# Designing a minibinder for a Streptomyces F5/8 type C domain

The target is an F5/8 type C domain-containing protein from Streptomyces.

Target sequence: MRRSVYNMLVAKPTIAPALIASTTSGAAVDRLVDGDAARSAMILIHAGTVTDGTHTIEVQDSPNGSDWTAVAAEFLQGSEPAITSSNDAQVHEIGYTGHQRYLRVVSTVSGSPATGGVYGATVLLGYGRKMPPSRA

Starting binder sequence: HDDEEEEIKQILKQIFKQNLKPVGGVVDDDDDEAIEAAIAAAAADDDDDDDGLPPELKSLLKKLYKTLKRIYSWLS

Modelled complex:
């Protein structure tokens, strides 16, 4: 059933996949998908090959989609990665347990990369508070 | 039930069509076939040698599949 499938998880891109060599601010993702309640969220950083540079991932939230603040570590499950050639070619998972309506990912690029890295970032919005699970 | 597998497949298709466009070059029904073949290879966790995807993209898809399976297992 298509509606049932769609309501379990919604994938919203925040950083479009590309070869990235400079600081990138992702698109705002509204957690209020149906206009009712904000869905639980998990951020996936899907990295391919990162040739050079340090690509530091920061999850930001906002009450209004305009005023962005870095999400405090106590509201994140997992760690915001600094992606290099040493931890590339994988999916980095970050759970969000905060309460703001909007999320985005910012990639701050340092080390003056000559090539950069191939990656993107997607926010998965789950139904209710069942996602992501707490790591205990 | 296999409804979770179908949802994972649709999510992977959505992500990979948006992410593969600069690399794959084709965004149509043929992309679905290549993506489905890569999903089957990822599920088998095997030595699938050539399913139409570059090795880097196949590796990424396999990791995303495993991630989504874990999430759906928690949800169910």

All structures and binding outcomes here are computer predictions, not measurements.

## The binder's third helix

The first variant is E7D+L64E+Y72N+L75T, and its predicted effect is negative. Neither it nor the starting design settles into a reliable position on the target, so contacts cannot explain the difference. The start remains the baseline, the best design so far.

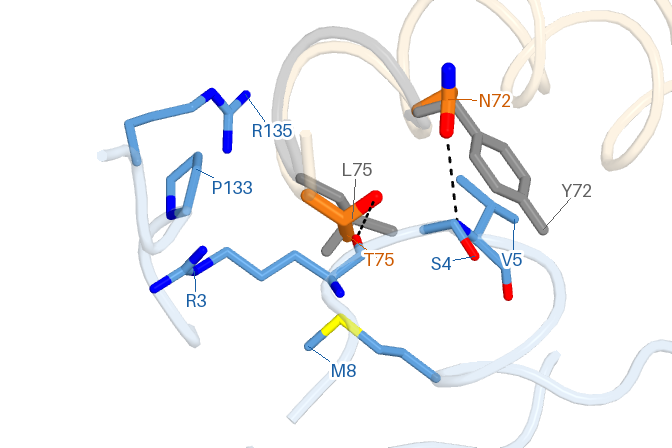
Y72N and L75T near the target's Val5 and Met8, with the old binder superimposed on the new pose, old side chains in gray, new ones in orange and target residues in blue. The close-ups each come from a single predicted structure, whose polar contacts are dashed; the description keeps to bonds found in a majority of the models.

L64M+I71P has a negative predicted effect, again with no trustworthy placement. Methionine is a mild substitute for leucine, but proline lacks the backbone NH that a helix needs and may distort the binder's helix 3.

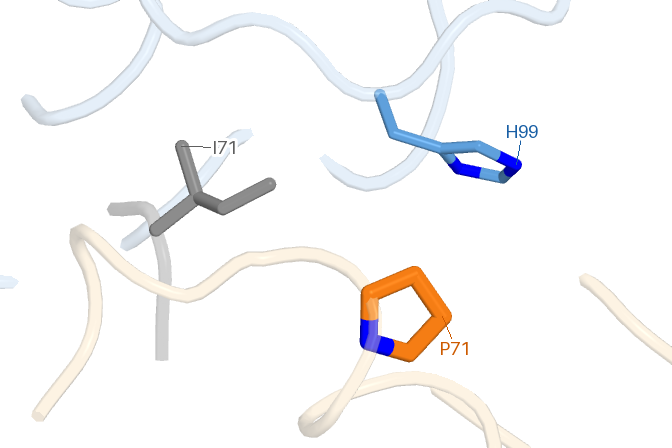
I71P near the target's His99, with the old binder overlaid on the new pose.

For L64R+T67A+L68R, the predicted effect is negative. Long, charged arginines replace leucines a turn apart on the binder, possibly spoiling a hydrophobic face, though the complex is too uncertain to tell.

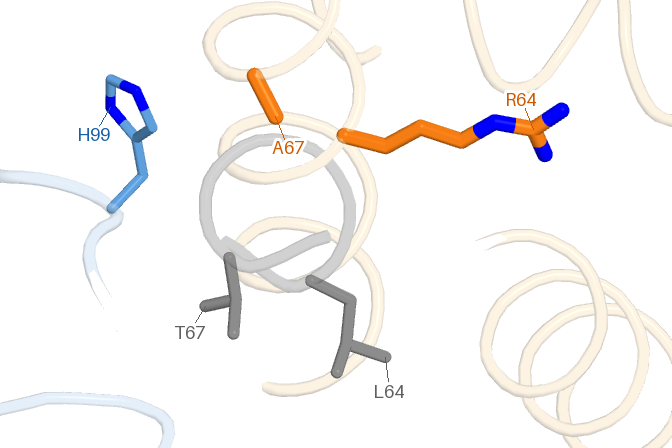
L64R and T67A near the target's His99, with the old binder overlaid on the new pose.

Next comes I11T+N19V+T67Y+Y72I, with a negative predicted effect. The mutations rearrange polar and hydrophobic groups on helices 1 and 3 without yielding a dependable binding mode, so the cause is unclear.

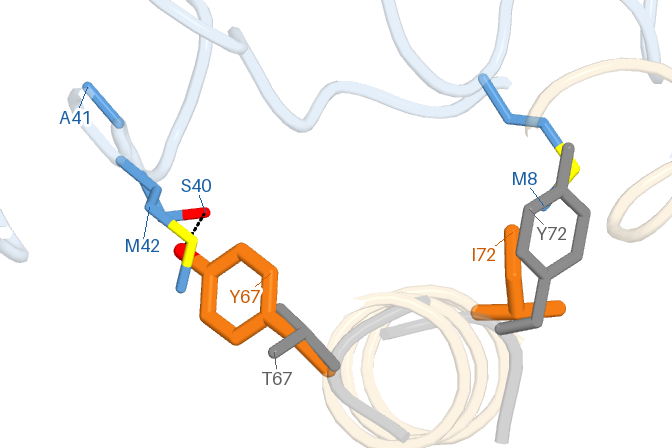
T67Y and Y72I near the target's Met8 and Met42, with the old binder overlaid on the new pose.

With P22A+E56V+Y72K, the predicted effect is positive, and all three mutations enter the baseline. The binder now has a well-defined position: its Ala22 rests against the target's Pro17 and Ala18, its Val56 grazes Gly48 and Thr49, and its Lys72 lies against Leu9. Removing proline may steady helix 1, and valine may suit the small target residues better than glutamate, but the contributions cannot be separated.

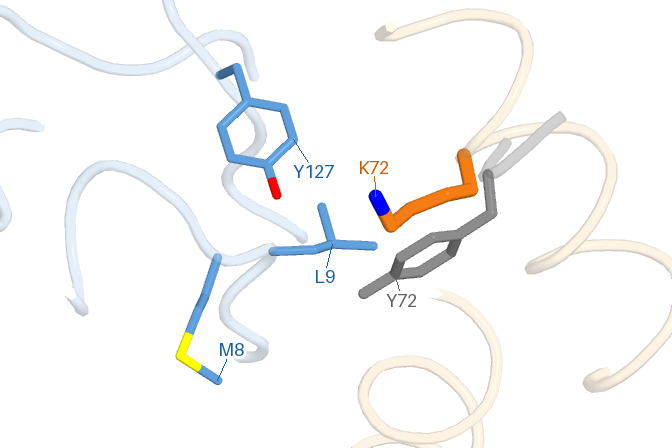
Y72K beside the target's Met8, Leu9 and Tyr127.

## Helices 1 and 3 along the target's strands

E4D+A22N+V56M+L75E has a strongly negative predicted effect, and the placement becomes unreliable. In the baseline, the binder's Ala22 and Leu75 meet nonpolar surface, at the target's Pro17 and Ala18 and at its Leu9 respectively. Asparagine and glutamate are plausibly too polar there. Methionine also adds bulk near the target's Gly48, while binder position 4 had no stable contact to lose.

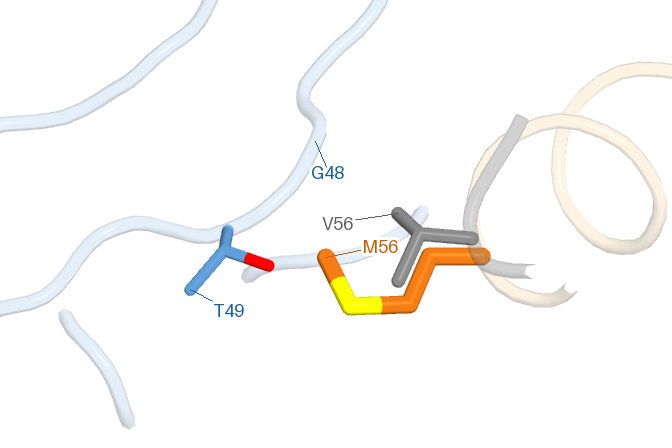
V56M near the target's Gly48 and Thr49, with the variant overlaid on the baseline pose.

The predicted effect of E7H+N19S+L60I+R70G is negative, leaving no clear binding mode. The baseline binder meets the target's His46 through a hydrogen bond from Asn19 and packing from Leu60, while its Arg70 forms a salt bridge with the target's Glu93. Serine may be too short for that bond, and glycine cannot form the bridge. The binder's Glu7 had only brushed target residues 7 to 9.

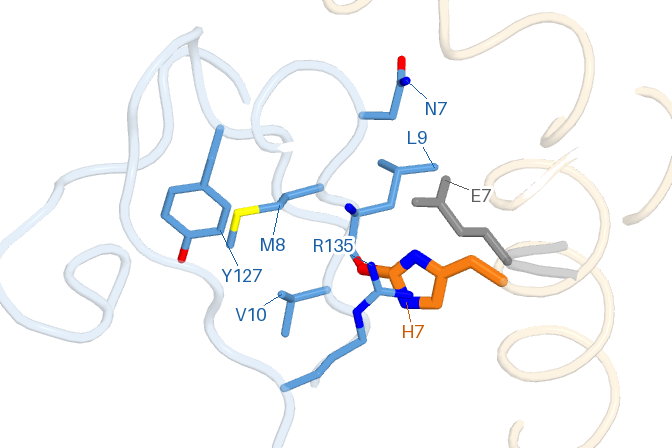
E7H beside the target's Asn7, Met8 and Leu9.

N19Q+K63L+S76D gives a negative predicted effect, and the pose is again uncertain. Glutamine keeps the amide of the binder's Asn19 but carries it farther out, perhaps misaligning it with the target's His46. Leucine removes the charge and reach of the binder's Lys63, which lay against the target's Ala89. The binder's Ser76 had no regular partner.

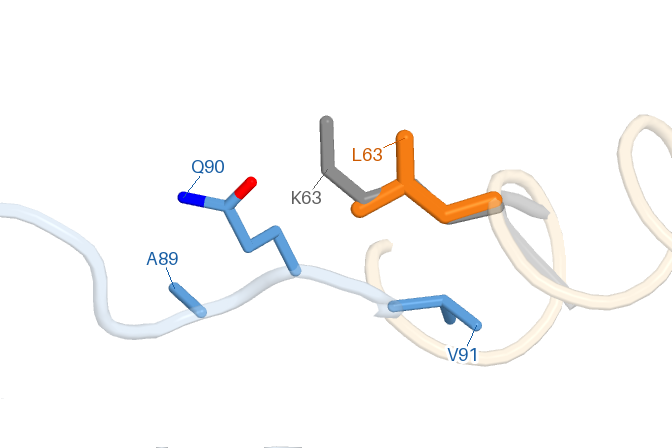
K63L near the target's Ala89, Gln90 and Val91, with the variant overlaid on the baseline pose.

For L60F+K63I+I71Y, the predicted effect is strongly negative. The binder's Leu60, Lys63 and Ile71 had rested on the target's His46, Ala89 and Met42 respectively, and no credible placement survives their replacement. The aromatic rings may be too large for a helix lying close against these strands.

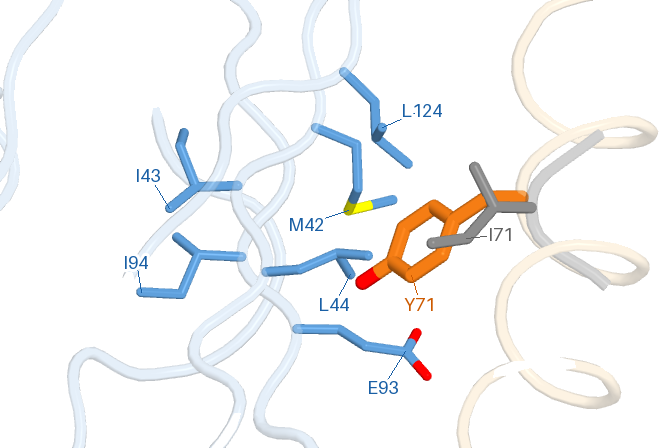
I71Y near the target's Met42, Leu44 and Leu124, with the variant overlaid on the baseline pose.

N19S+V23Q+V56E+L75I also has a negative predicted effect, without a dependable pose. The binder's Asn19 is shortened again, and its position 56 regains the starting glutamate. Its light contact from Val23 to the target's Val118 and its packing from Leu75 to Leu9 are altered too, so no single cause stands out.

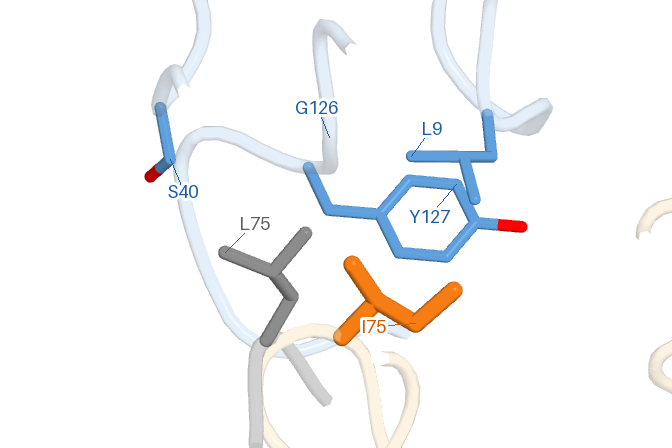
L75I near the target's Leu9 and Gly126, with the variant overlaid on the baseline pose.

## Around the target's His46 and Thr49

N19M+V23E+S59T has a positive predicted effect and becomes the baseline. The binder's Met19 gives up asparagine's hydrogen bond but spreads across the target's Pro17, His46, Val118 and Tyr119. Where the binder's Val23 only skimmed the target's Val118, Glu23 leans on it and hydrogen bonds to both the backbone and side chain of Thr49. Broader packing and a well-placed carboxylate plausibly both help. Binder position 59 still has no lasting contact.

The pose also shifts. The binder's Ala22 moves from the target's Pro17 to Val118, its Val56 reaches Ala89 and its Leu60 reaches Ala47, while its Gln14 loses a hydrogen bond to the backbone of Ala11.

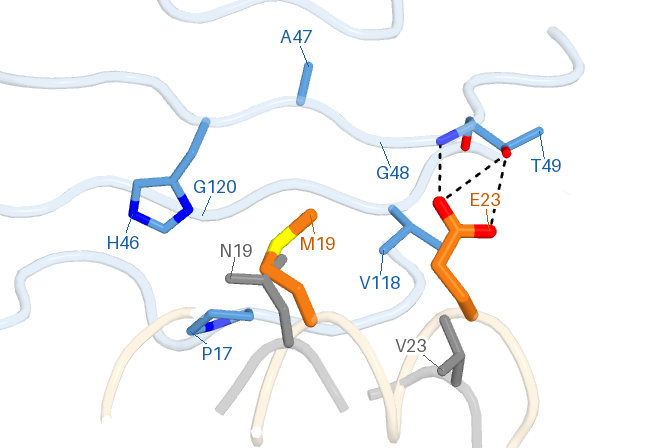
N19M and V23E among the target's Pro17, His46, Thr49 and Val118.

With E23Q+L60N+L75T, the predicted effect is negative. The binder's Gln23 still bonds to the side chain of the target's Thr49, but no longer to its backbone. The binder's Asn60 trades leucine's packing on the target's His46, Ala47, Gln90 and Val91 for a hydrogen bond to the Ala47 backbone, probably a poor exchange. Its Thr75 loses leucine's contacts with the target's Asn7, Leu9 and Gly126, and only brushes Arg129.

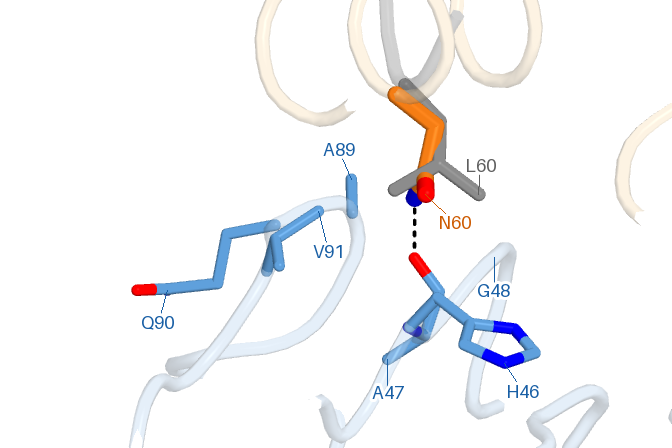
L60N beside the target's His46, Ala47, Gln90 and Val91.

E4S+I15M+L60I+R70M yields a negative predicted effect. The binder's Met15 keeps contact with the target's His46 and adds Thr122, but its Ile60 leaves His46, Gln90 and Val91, touching only Ala47 and Ala89. Isoleucine branches closer to the backbone than leucine, so the same size need not give the same fit. The binder's Met70 also forfeits the salt bridge to the target's Glu93, and its position 4 stays out of contact.

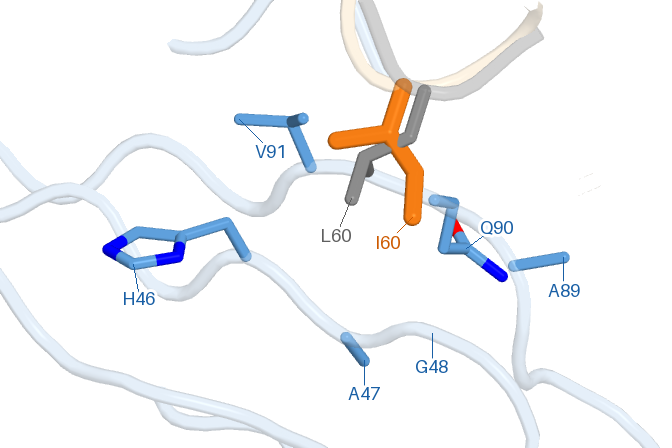
L60I beside the target's His46, Ala47 and Ala89.

## The target's Leu9 and the strand from Ala89 to Glu93

The predicted effect of H1M+I11L+R70Y+W74Q is negative. The binder's Leu11 touches the target's Ala11 as isoleucine did, and its position 74 has no stable partner either way. However, its Met1 loses histidine's contact with the target's Tyr6, its Glu7 releases the backbone of Leu9, and its Tyr70 cannot pair with Glu93. Every variant lacking the binder's Arg70 has fared worse, which suggests the salt bridge matters, although it was never changed alone.

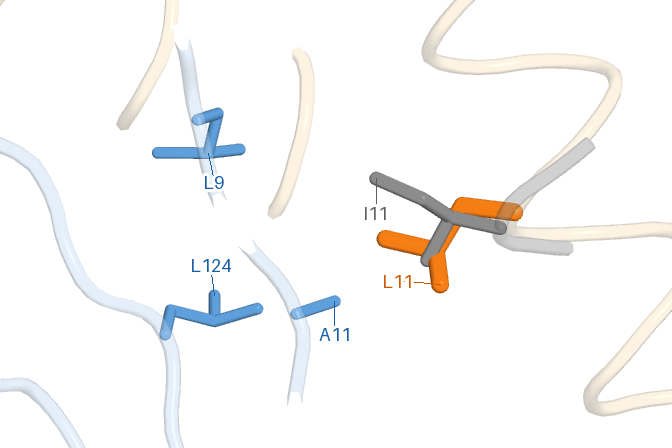
I11L near the target's Leu9, Ala11 and Leu124.

H1S+A34E+A37S+L68V has a positive predicted effect, and all four mutations are kept. The mutated sites offer little explanation: the binder's Ser1 drops the contact with the target's Tyr6, its positions 34 and 37 on helix 2 make no sustained contact, and its Val68 leaves Leu124 to graze Leu9 and Leu44.

The gains lie elsewhere. The binder's Gln14 bonds to the target's Ala11 backbone again, its Lys63 bonds to Gln90, and its Thr67 meets Val91, though its Ala22 leaves Val118. The smaller valine may let the helices seat differently.

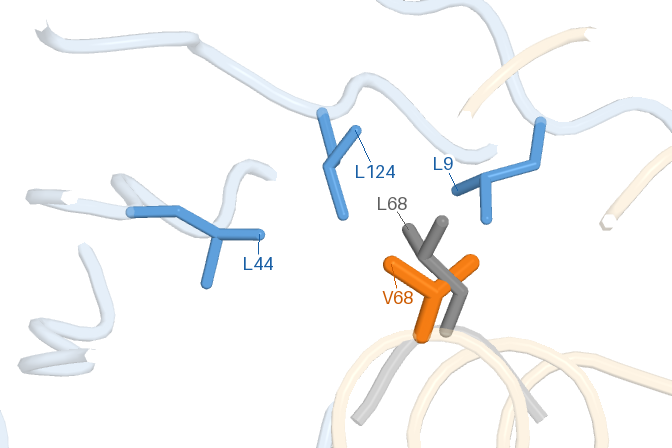
L68V among the target's Leu9, Leu44 and Leu124.

For K63I+V68L+W74R, the predicted effect is negative. The binder's Ile63 touches the target's Val91 but cannot make lysine's hydrogen bonds to Gln90 and the Ala89 backbone. Its Arg74 only skims the target's Met42 and Gln77. As the binder's Leu68 returns to the target's Leu124, the recent gains at binder Gln14 and Thr67 disappear. That fits the idea that size at position 68 affects seating, without isolating it.

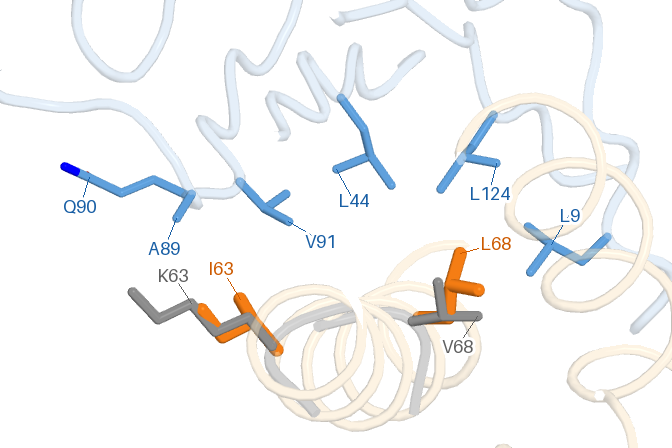
K63I and V68L near the target's Ala89, Gln90, Val91 and Leu124.

## The target's Pro17, His46 and Tyr119

L12V+M19H has a positive predicted effect and is carried forward. The binder's His19 keeps methionine's contacts with the target's Pro17, His46, Val118 and Tyr119, adds Ala47, and hydrogen bonds to both the backbone and side chain of His46. Its ring seems to combine methionine's coverage with asparagine's polarity. Binder position 12 has no persistent target contact, so His19 is the likelier cause, though Val12 could act indirectly.

Elsewhere, the binder's Val56 gains the target's Thr49 and its Thr59 gains Ala89, while the hydrogen bonds from its Gln14 to Ala11 and its Lys63 to Gln90 are lost.

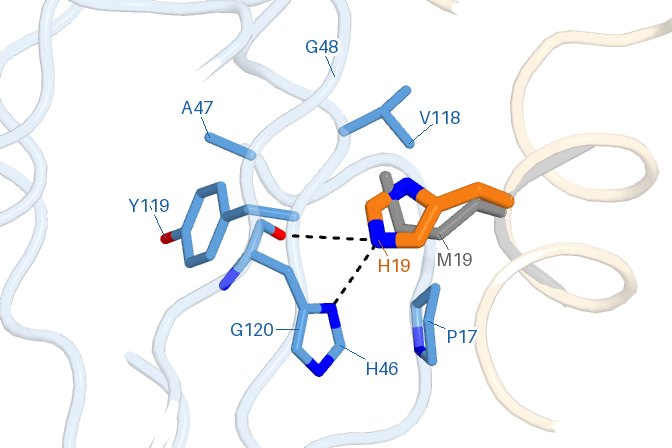
M19H among the target's Pro17, His46, Ala47, Val118 and Tyr119.

## What the target wants from a binder

This last variant is the best overall, with a confidently modelled interface and a large positive predicted effect relative to the start. It carries H1S+L12V+N19H+P22A+V23E+A34E+A37S+E56V+S59T+L68V+Y72K.

Final binder sequence: SDDEEEEIKQIVKQIFKQHLKAEGGVVDDDDDEEIESAIAAAAADDDDDDDGLPPVLKTLLKKLYKTVKRIKSWLS

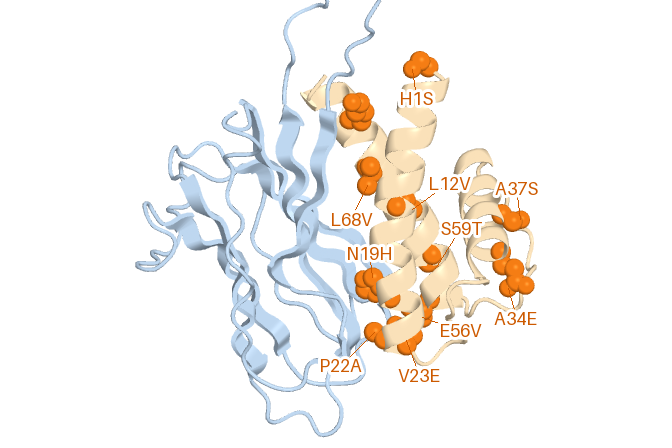
The whole final complex, with the target in pale blue, the binder in pale orange and side chains that differ from the start as orange spheres.

The predictions favor two helices laid against the target's strands, though mutations always came in groups, so each preference is an inference. On the binder's helix 1, they favor histidine at 19 to both pack and hydrogen bond around the target's His46, glutamate at 23 for Thr49, and a small alanine at 22 beside Ala18. The binder's Ile11 and Ile15 add nonpolar contact, and its Glu7 bonds to the target's Leu9 backbone.

On helix 3, they favor moderately sized hydrophobic side chains: Val56 by the target's Gly48 and Thr49, Leu60 on His46 and Ala47, Leu64 on Val91, and Ile71 on Leu9, Met42 and Leu124, with a compact valine at binder position 68. Long, positively charged side chains complete the interface, with the binder's Lys63 bonding to the target's Ala89 backbone, its Arg70 pairing with Glu93, and its Lys72 lying along Leu9 while bonding to the Asn7 backbone.

The predictions disfavor designs with proline in these helices, aromatic bulk at binder positions 60 and 71, polar replacements for Leu60, Leu64 or Leu75, or uncharged replacements for Lys63 and Arg70.